# Interface mutations in a minibinder against a Tox-PL-2 domain-containing protein

The starting design is a helical minibinder of 68 residues, modelled against a Tox-PL-2 domain-containing protein from Cyanophyceae.

Target sequence, possibly a single domain: MKYLTLKQKQYLAEIANSYANLQCVQCAVAIKNYLQLVGIQGKLITINTQADLDYRNCFLYDDSIGGDAISETGYHEGVMVIIDGIEIVFDNHHPQGVAKVEWLANFQFFGKIHLGQELIVIEENF

Starting design: RSPERRRFEASLDIALAAYLADPTRTPDQFYEVVRDQIRALFPALSEDELRRYIRMLYDFARLIARLR

Folding the sequences together gives this model.
């Protein structure tokens, strides 16, 4: 398994910093494409609040940044890479990466708060 | 329905009524208008949690108002 160099981590951060709020898909695709180009394995992680079953779940928030919703459809994406033995996720709001456990724990939506619902998490190797 | 579900639905009703009364309010102005009523429904929320929850209510009220 290849690991990110310091220069590659810096470049990932530059990629992530170029994407605004609500551009999670474009960001995740750009990061994945770069990692594939340099031969580093990872996972595309998609999360979903099931807003198609309950529209009250369409706004998704990230407690680590607060403020505006990071999704208006209940869908979000990030890219996970192992760095120093730790699962680290990069998305358009975390250009320096964040531990996967913390990334998932920071998401909020009405179904989680009031109805005991959990995120649907799908991981795809690449 | 459960008491938690009833409080949730009440908070949505409060939020929609407050938004429709003046849709030009900023999120901060909206917070000030509904804060005491929402706190009464969820007295265990910290001030940070309450502010975040009211922002979620604001976003939802705007969505519902637009779908009408």
């Amino acid at each position: 398994m290849k690991y990110l160099t310091l220069k590659q981590k810096q470049y990932l951060a530059e990629i992530a910093n170029s994407y605004a709020n609500l551009q999670c898909v474009q960001c995740a695709v750009a990061i994945k494409n770069y990692l594939q180009l340099v031969g580093i394995q990872g996972k595309l992680i998609t999360i979903n609040t099931q807003a198609d079953l309950d529209y009250r779940n369409c706004f998704l928030y990230d407690d680590s940044i607060g403020g505006d919703a990071i999704s208006e459809t209940g869908y979000h994406e990030g890219v996970m890479v192992i760095i120093d033995g730790i699962e680290i996720v990069f998305d358009n709001h975390h250009p320096q990466g964040v531990a996967k456990v913390e990334w998932l724990a920071n998401f909020q939506f009405f179904g989680k708060i009031h109805l005991g619902q959990e995120l649907i998490v799908i991981e795809e190797n690449f | 329905r459960s008491p938690e579900r009833r409080r949730f639905e009440a908070s949505l009703d409060i939020a929609l009524a407050a938004y429709l009364a003046d849709p030009t309010r900023t999120p901060d102005q909206f917070y000030e208008v509904v804060r005491d009523q929402i706190r009464a429904l969820f007295p265990a929320l910290s001030e940070d949690e309450l502010r975040r929850y009211i922002r979620m209510l604001y976003d939802f009220a705007r969505l519902i108002a637009r779908l009408r």

Helix 3 of the binder supplies most of the interface. Its M56, L57 and F60 gather around target F110, joined by F8 and L12 from helix 1. Binder Y53 hydrogen-bonds to target H114, while binder R52 and R55 form salt bridges with target D63 and D68, respectively.

All structures and effects on binding are computational judgements drawn from predicted complexes, not measurements. Each round applies a mutation to the reference, meaning the best design so far.

## Round 1: D59->Q

D59->Q in helix 3 is predicted to be harmless but no improvement, so the starting design remains the reference. Aspartate lies against target F59 and hydrogen-bonds to target Y61. Glutamine keeps these contacts and adds hydrogen bonds to target D68 and the A69 backbone, while binder E9 gains a salt bridge to target R56. The cost of stripping water from these polar groups may offset the new bonds.

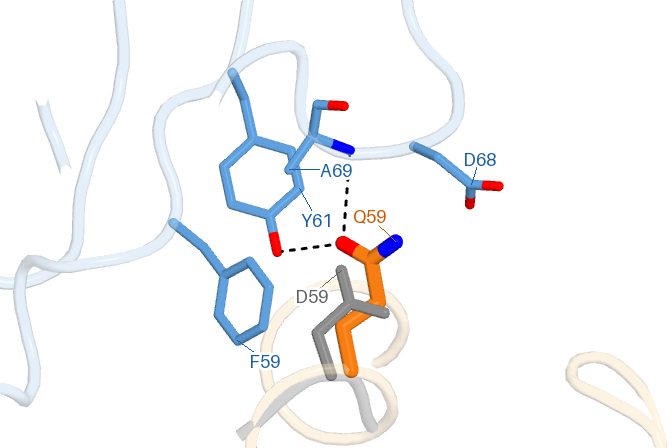
D59->Q near target F59, Y61, D68 and A69, with the old side chain gray, the new one orange and target residues blue. The close-ups each come from a single predicted structure, whose polar contacts are dashed; a bond that most other predictions lack is treated as absent in the text.

## Round 2: F8->Y

In helix 1, F8->Y is predicted to impair binding severely. Phenylalanine sits among target R56, F110 and H114, whereas the tyrosine variant cannot be placed reliably. The site may lack room or a partner for the added hydroxyl, and F8 stays.

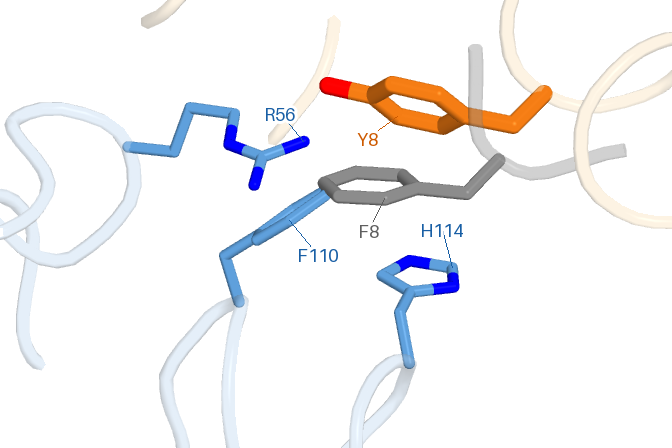
F8->Y with target R56, F110 and H114.

## Round 3: F60->W

Predicted binding is essentially unchanged by F60->W, which is not kept. Phenylalanine reaches from helix 3 to target Y55, R56 and F110, but tryptophan retains only F110, suggesting that the other contacts are dispensable here.

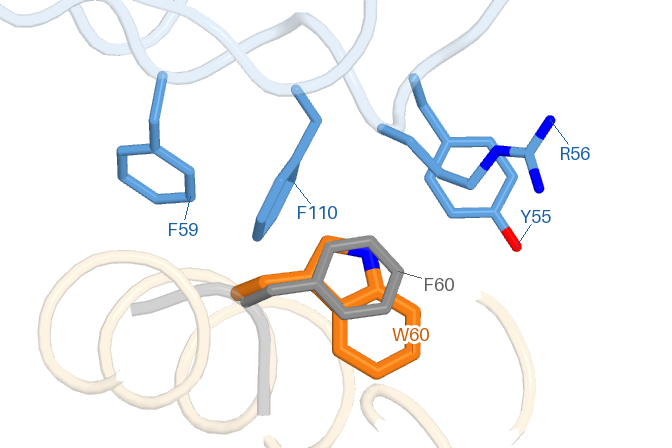
F60->W beside target Y55, R56, F59 and F110.

## Round 4: L45->W

The L45->W variant is predicted to bind far better and becomes the reference. Leucine at this loop position has no consistent contact with the target. Tryptophan reaches target I113, which binder Y53 now also touches. The large indole probably spans a gap and extends the hydrophobic interface.

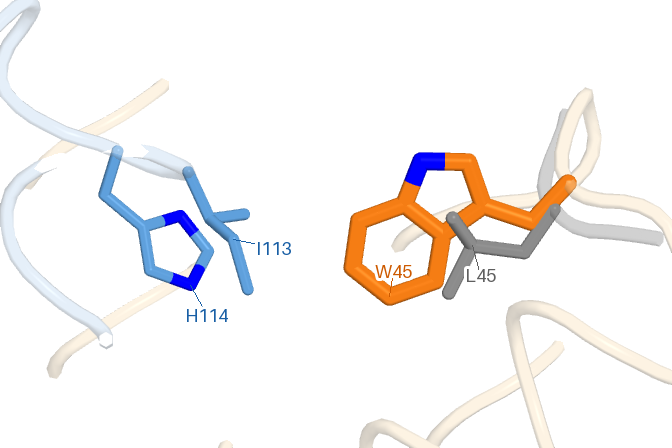
L45->W with target I113 and H114.

## Round 5: R52->E

R52->E is predicted to be very harmful and is dropped. Arginine in helix 3 pairs with target D63, and with glutamate there is no dependable model of the complex. Replacing a salt bridge with repulsion between acids is the likely cause.

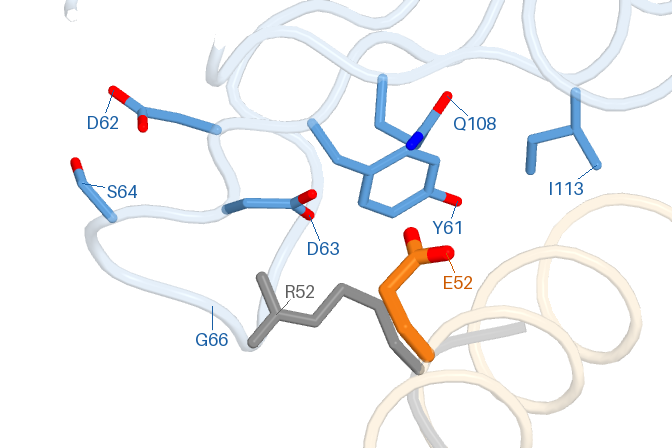
R52->E laid onto the earlier design's pose, near target Y61, D62, D63 and Q108.

## Round 6: W45->I

With W45->I, the design is predicted to bind much worse, so tryptophan stays. Isoleucine loses the loop's hold on target I113. Like the original leucine, it is hydrophobic but apparently too short to reach.

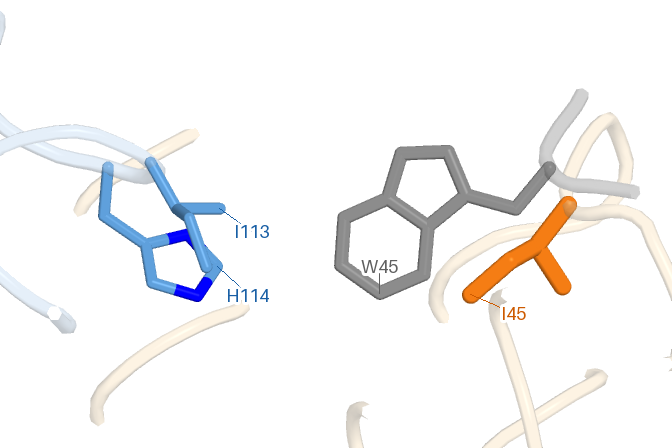
W45->I beside target I113 and H114.

## Round 7: F8->L

F8->L is predicted to impair binding sharply and is set aside. Leucine still meets target R56, F110 and H114, so the contact partners alone do not explain the drop. A flat aromatic ring may fit them more closely than a branched chain.

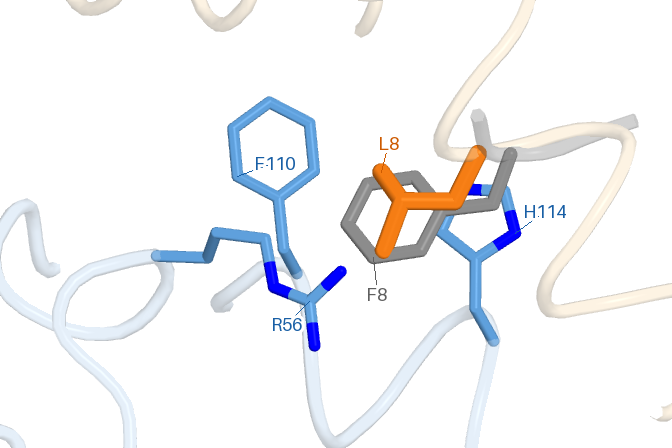
F8->L among target R56, F110 and H114.

## Round 8: Y53->E

Y53->E in helix 3 is predicted to be helpful and joins W45 in the reference. Glutamate gives up target I113 but preserves the contact with target F110 and the hydrogen bond to target H114. Binder E4 releases that histidine, while binder F8, W45 and R52 gain contacts with target L115, H114 and Q108, respectively. The benefit may come from a carboxylate suiting the histidine, from the neighbours settling differently, or both.

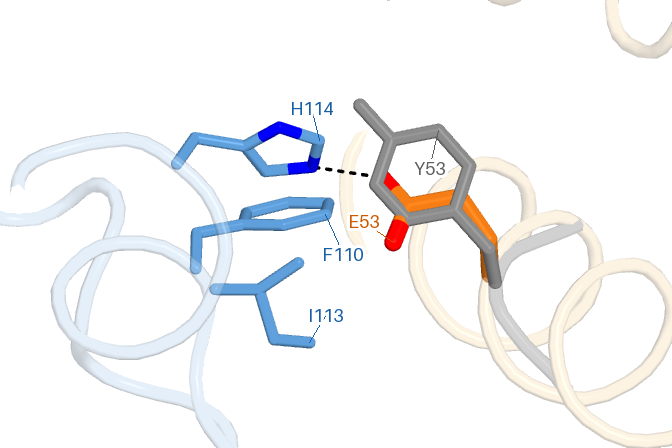
Y53->E with target F110, I113 and H114.

## Round 9: F60->Y

The F60->Y variant is predicted to bind about as well as the reference, which stands. Like tryptophan, tyrosine keeps target F110 and loses target Y55 and R56. An aromatic ring against that phenylalanine seems sufficient.

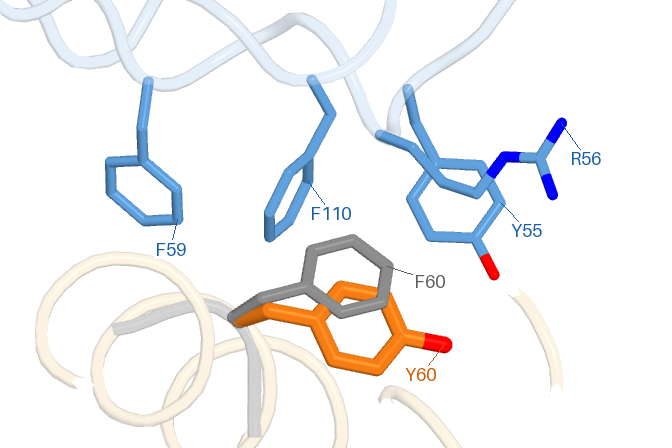
F60->Y near target Y55, R56, F59 and F110.

## Round 10: R52->K

R52->K is predicted to be strongly harmful, and arginine is retained. Lysine preserves the salt bridge to target D63 but no longer nestles against that residue or target Q108. Charge alone appears insufficient, with arginine's broad guanidinium group probably adding a close fit.

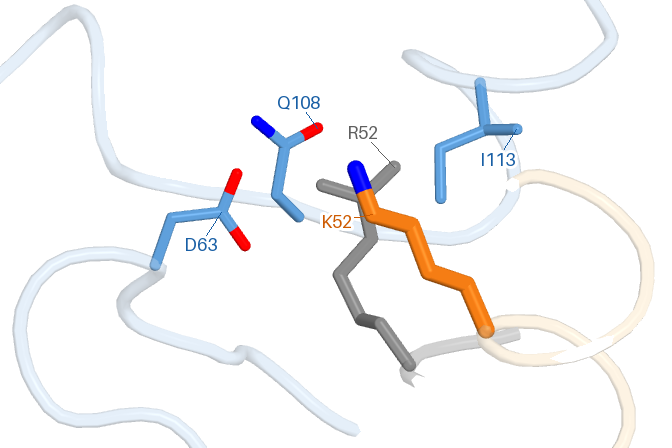
R52->K with target D63, Q108 and I113.

## Round 11: M56->K

The design carrying M56->K is predicted to bind far worse and is discarded. Methionine projects from helix 3 into a hydrophobic patch formed by target Y61, F109, F110 and I113. The lysine variant has no reliable placement, plausibly because burying a charge there is costly.

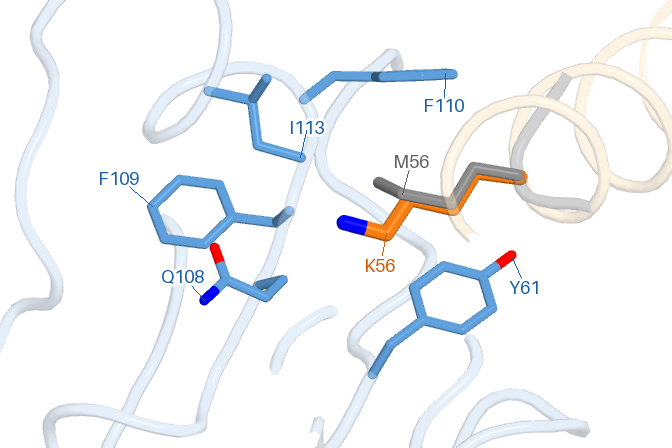
M56->K laid onto the earlier design's pose, among target Y61, F109, F110 and I113.

## Round 12: R5->V

R5->V in helix 1 is predicted to impair binding and is not carried forward. Valine removes a positive charge close to target R56 but only grazes that residue and target L115. Binder F8 loses both as partners, and binder L12 leaves target F110, although binder F60 gains target F59. A looser helix 1 may outweigh any relief from repulsion.

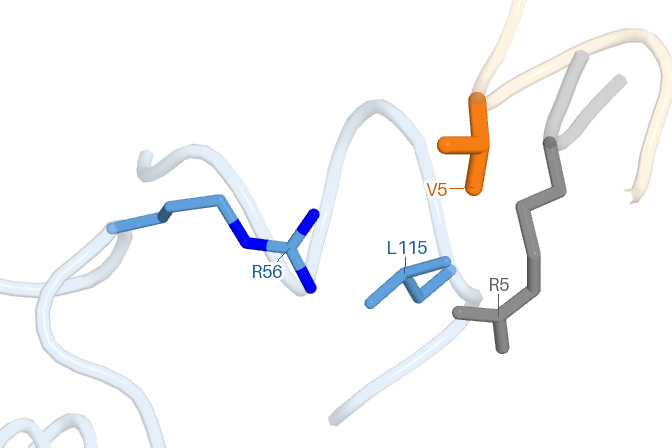
R5->V beside target R56 and L115.

## Round 13: D59->Y

D59->Y is predicted to be highly harmful, leaving the reference unchanged. Aspartate contacts target F59 and Y61, but with tyrosine the binder's position is uncertain. Since glutamine is tolerated, the bulky ring is a likelier cause than the lost charge.

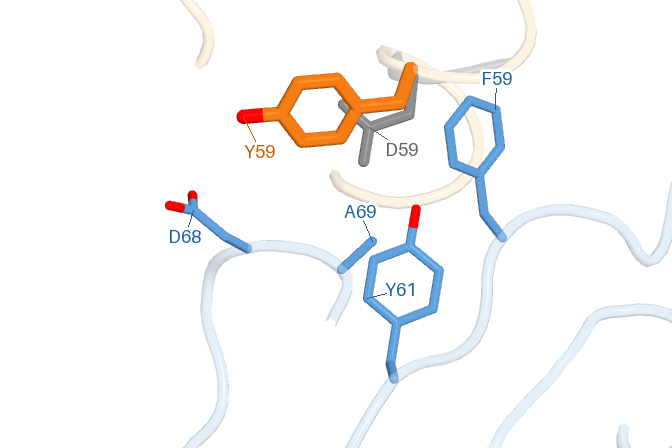
D59->Y laid onto the earlier design's pose, near target F59, Y61, D68 and A69.

## Round 14: F8->H

With F8->H, the binder is predicted to bind much worse, so F8 remains. Histidine keeps target F110 but loses target R56, H114 and L115, and binder L12 and E53 also lose packing contacts. The smaller, more polar ring seems a poor substitute in this site.

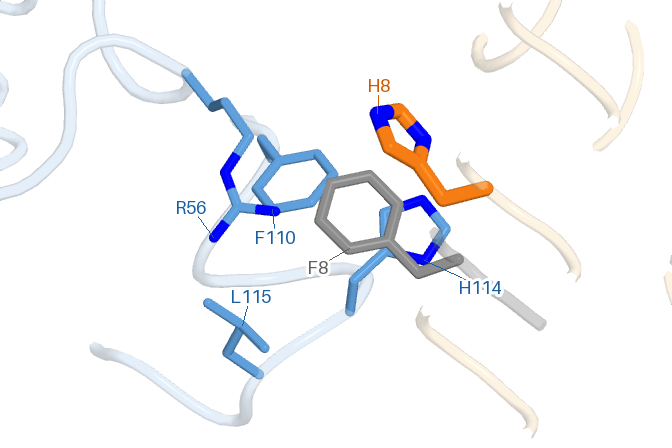
F8->H with target R56, F110, H114 and L115.

## Round 15: I64->N

Near the end of helix 3, I64->N is predicted to be neutral and is not adopted. Asparagine trades nonpolar contact with target Y55 for a hydrogen bond, and binder L67 comes to rest on that tyrosine. This edge of the interface appears to accept either chemistry.

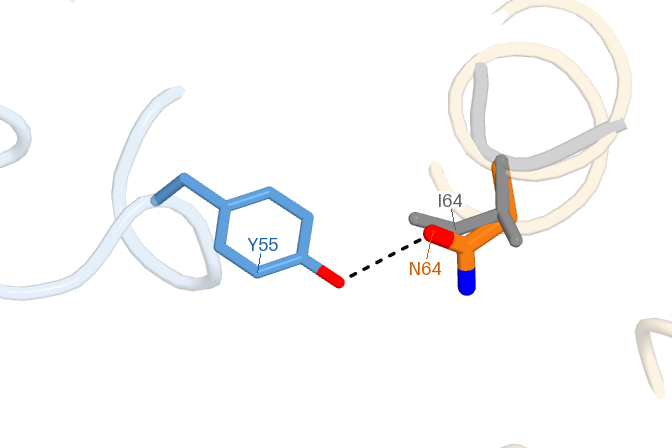
I64->N beside target Y55.

## Round 16: D48->F

D48->F is predicted to improve binding and enters the reference. Aspartate at this helix 3 position makes no lasting target contact, whereas phenylalanine lies against target D63. Both the added surface and the removal of a negative charge near an acidic residue could contribute.

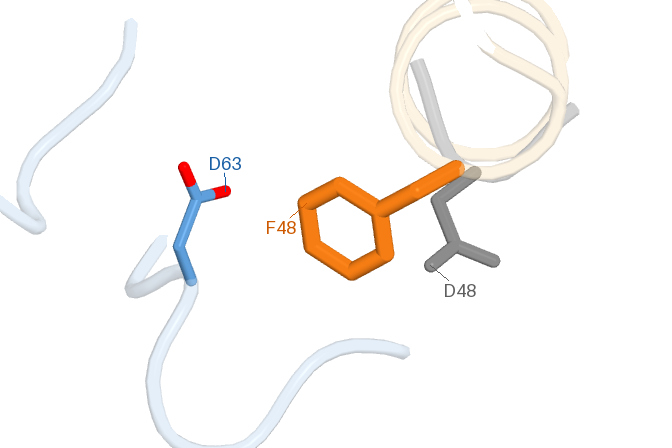
D48->F with target D63.

## Round 17: E53->V

E53->V is predicted to impair binding greatly, and glutamate is kept. Valine touches target I113 but loses target F110 and H114, while binder R55 loses packing against target G67 and D68. Tyrosine and glutamate both hydrogen-bond to the histidine, so the loss of that bond is a plausible cause.

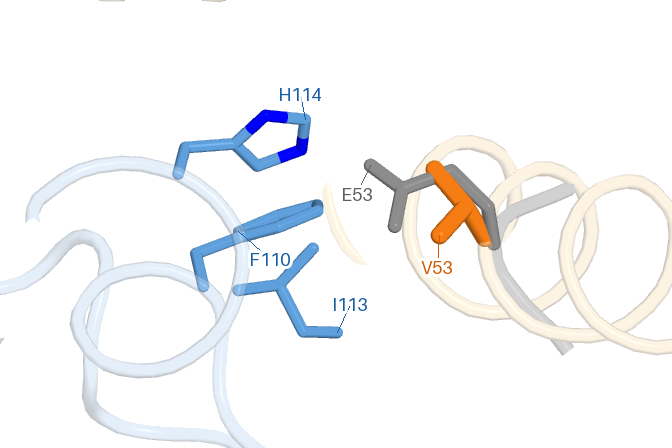
E53->V near target F110, I113 and H114.

## The final design: L45->W, D48->F and Y53->E

The best design overall carries L45->W, D48->F and Y53->E. It is predicted to bind far better than the start, with a confidently modelled interface.

Final sequence: RSPERRRFEASLDIALAAYLADPTRTPDQFYEVVRDQIRALFPAWSEFELRREIRMLYDFARLIARLR

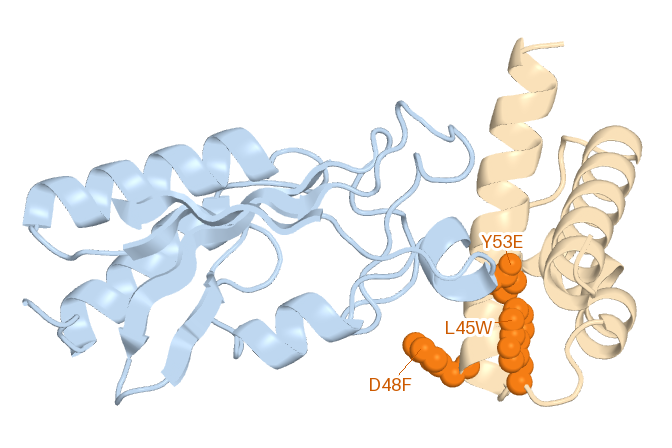
The final complex, with the target pale blue, the binder pale orange and side chains that differ from the start as orange spheres.

## What the target wants from a binder

The predictions favor a hydrophobic core around target F110, with phenylalanine at binder position 8 and methionine at 56, extended by a tryptophan at 45 that reaches target I113 and H114. Around this core, they favor arginine at 52 and phenylalanine at 48 against target D63, and a hydrogen-bonding residue at 53 for target H114, with glutamate preferred to tyrosine.

Binder position 60 tolerates tryptophan or tyrosine, 59 accepts glutamine and 64 accepts asparagine, all without predicted gain. The predictions argue against tyrosine, leucine or histidine at 8, shorter aliphatic chains at 45, lysine or glutamate at 52, valine at 5 or 53, lysine at 56 and a bulky ring at 59.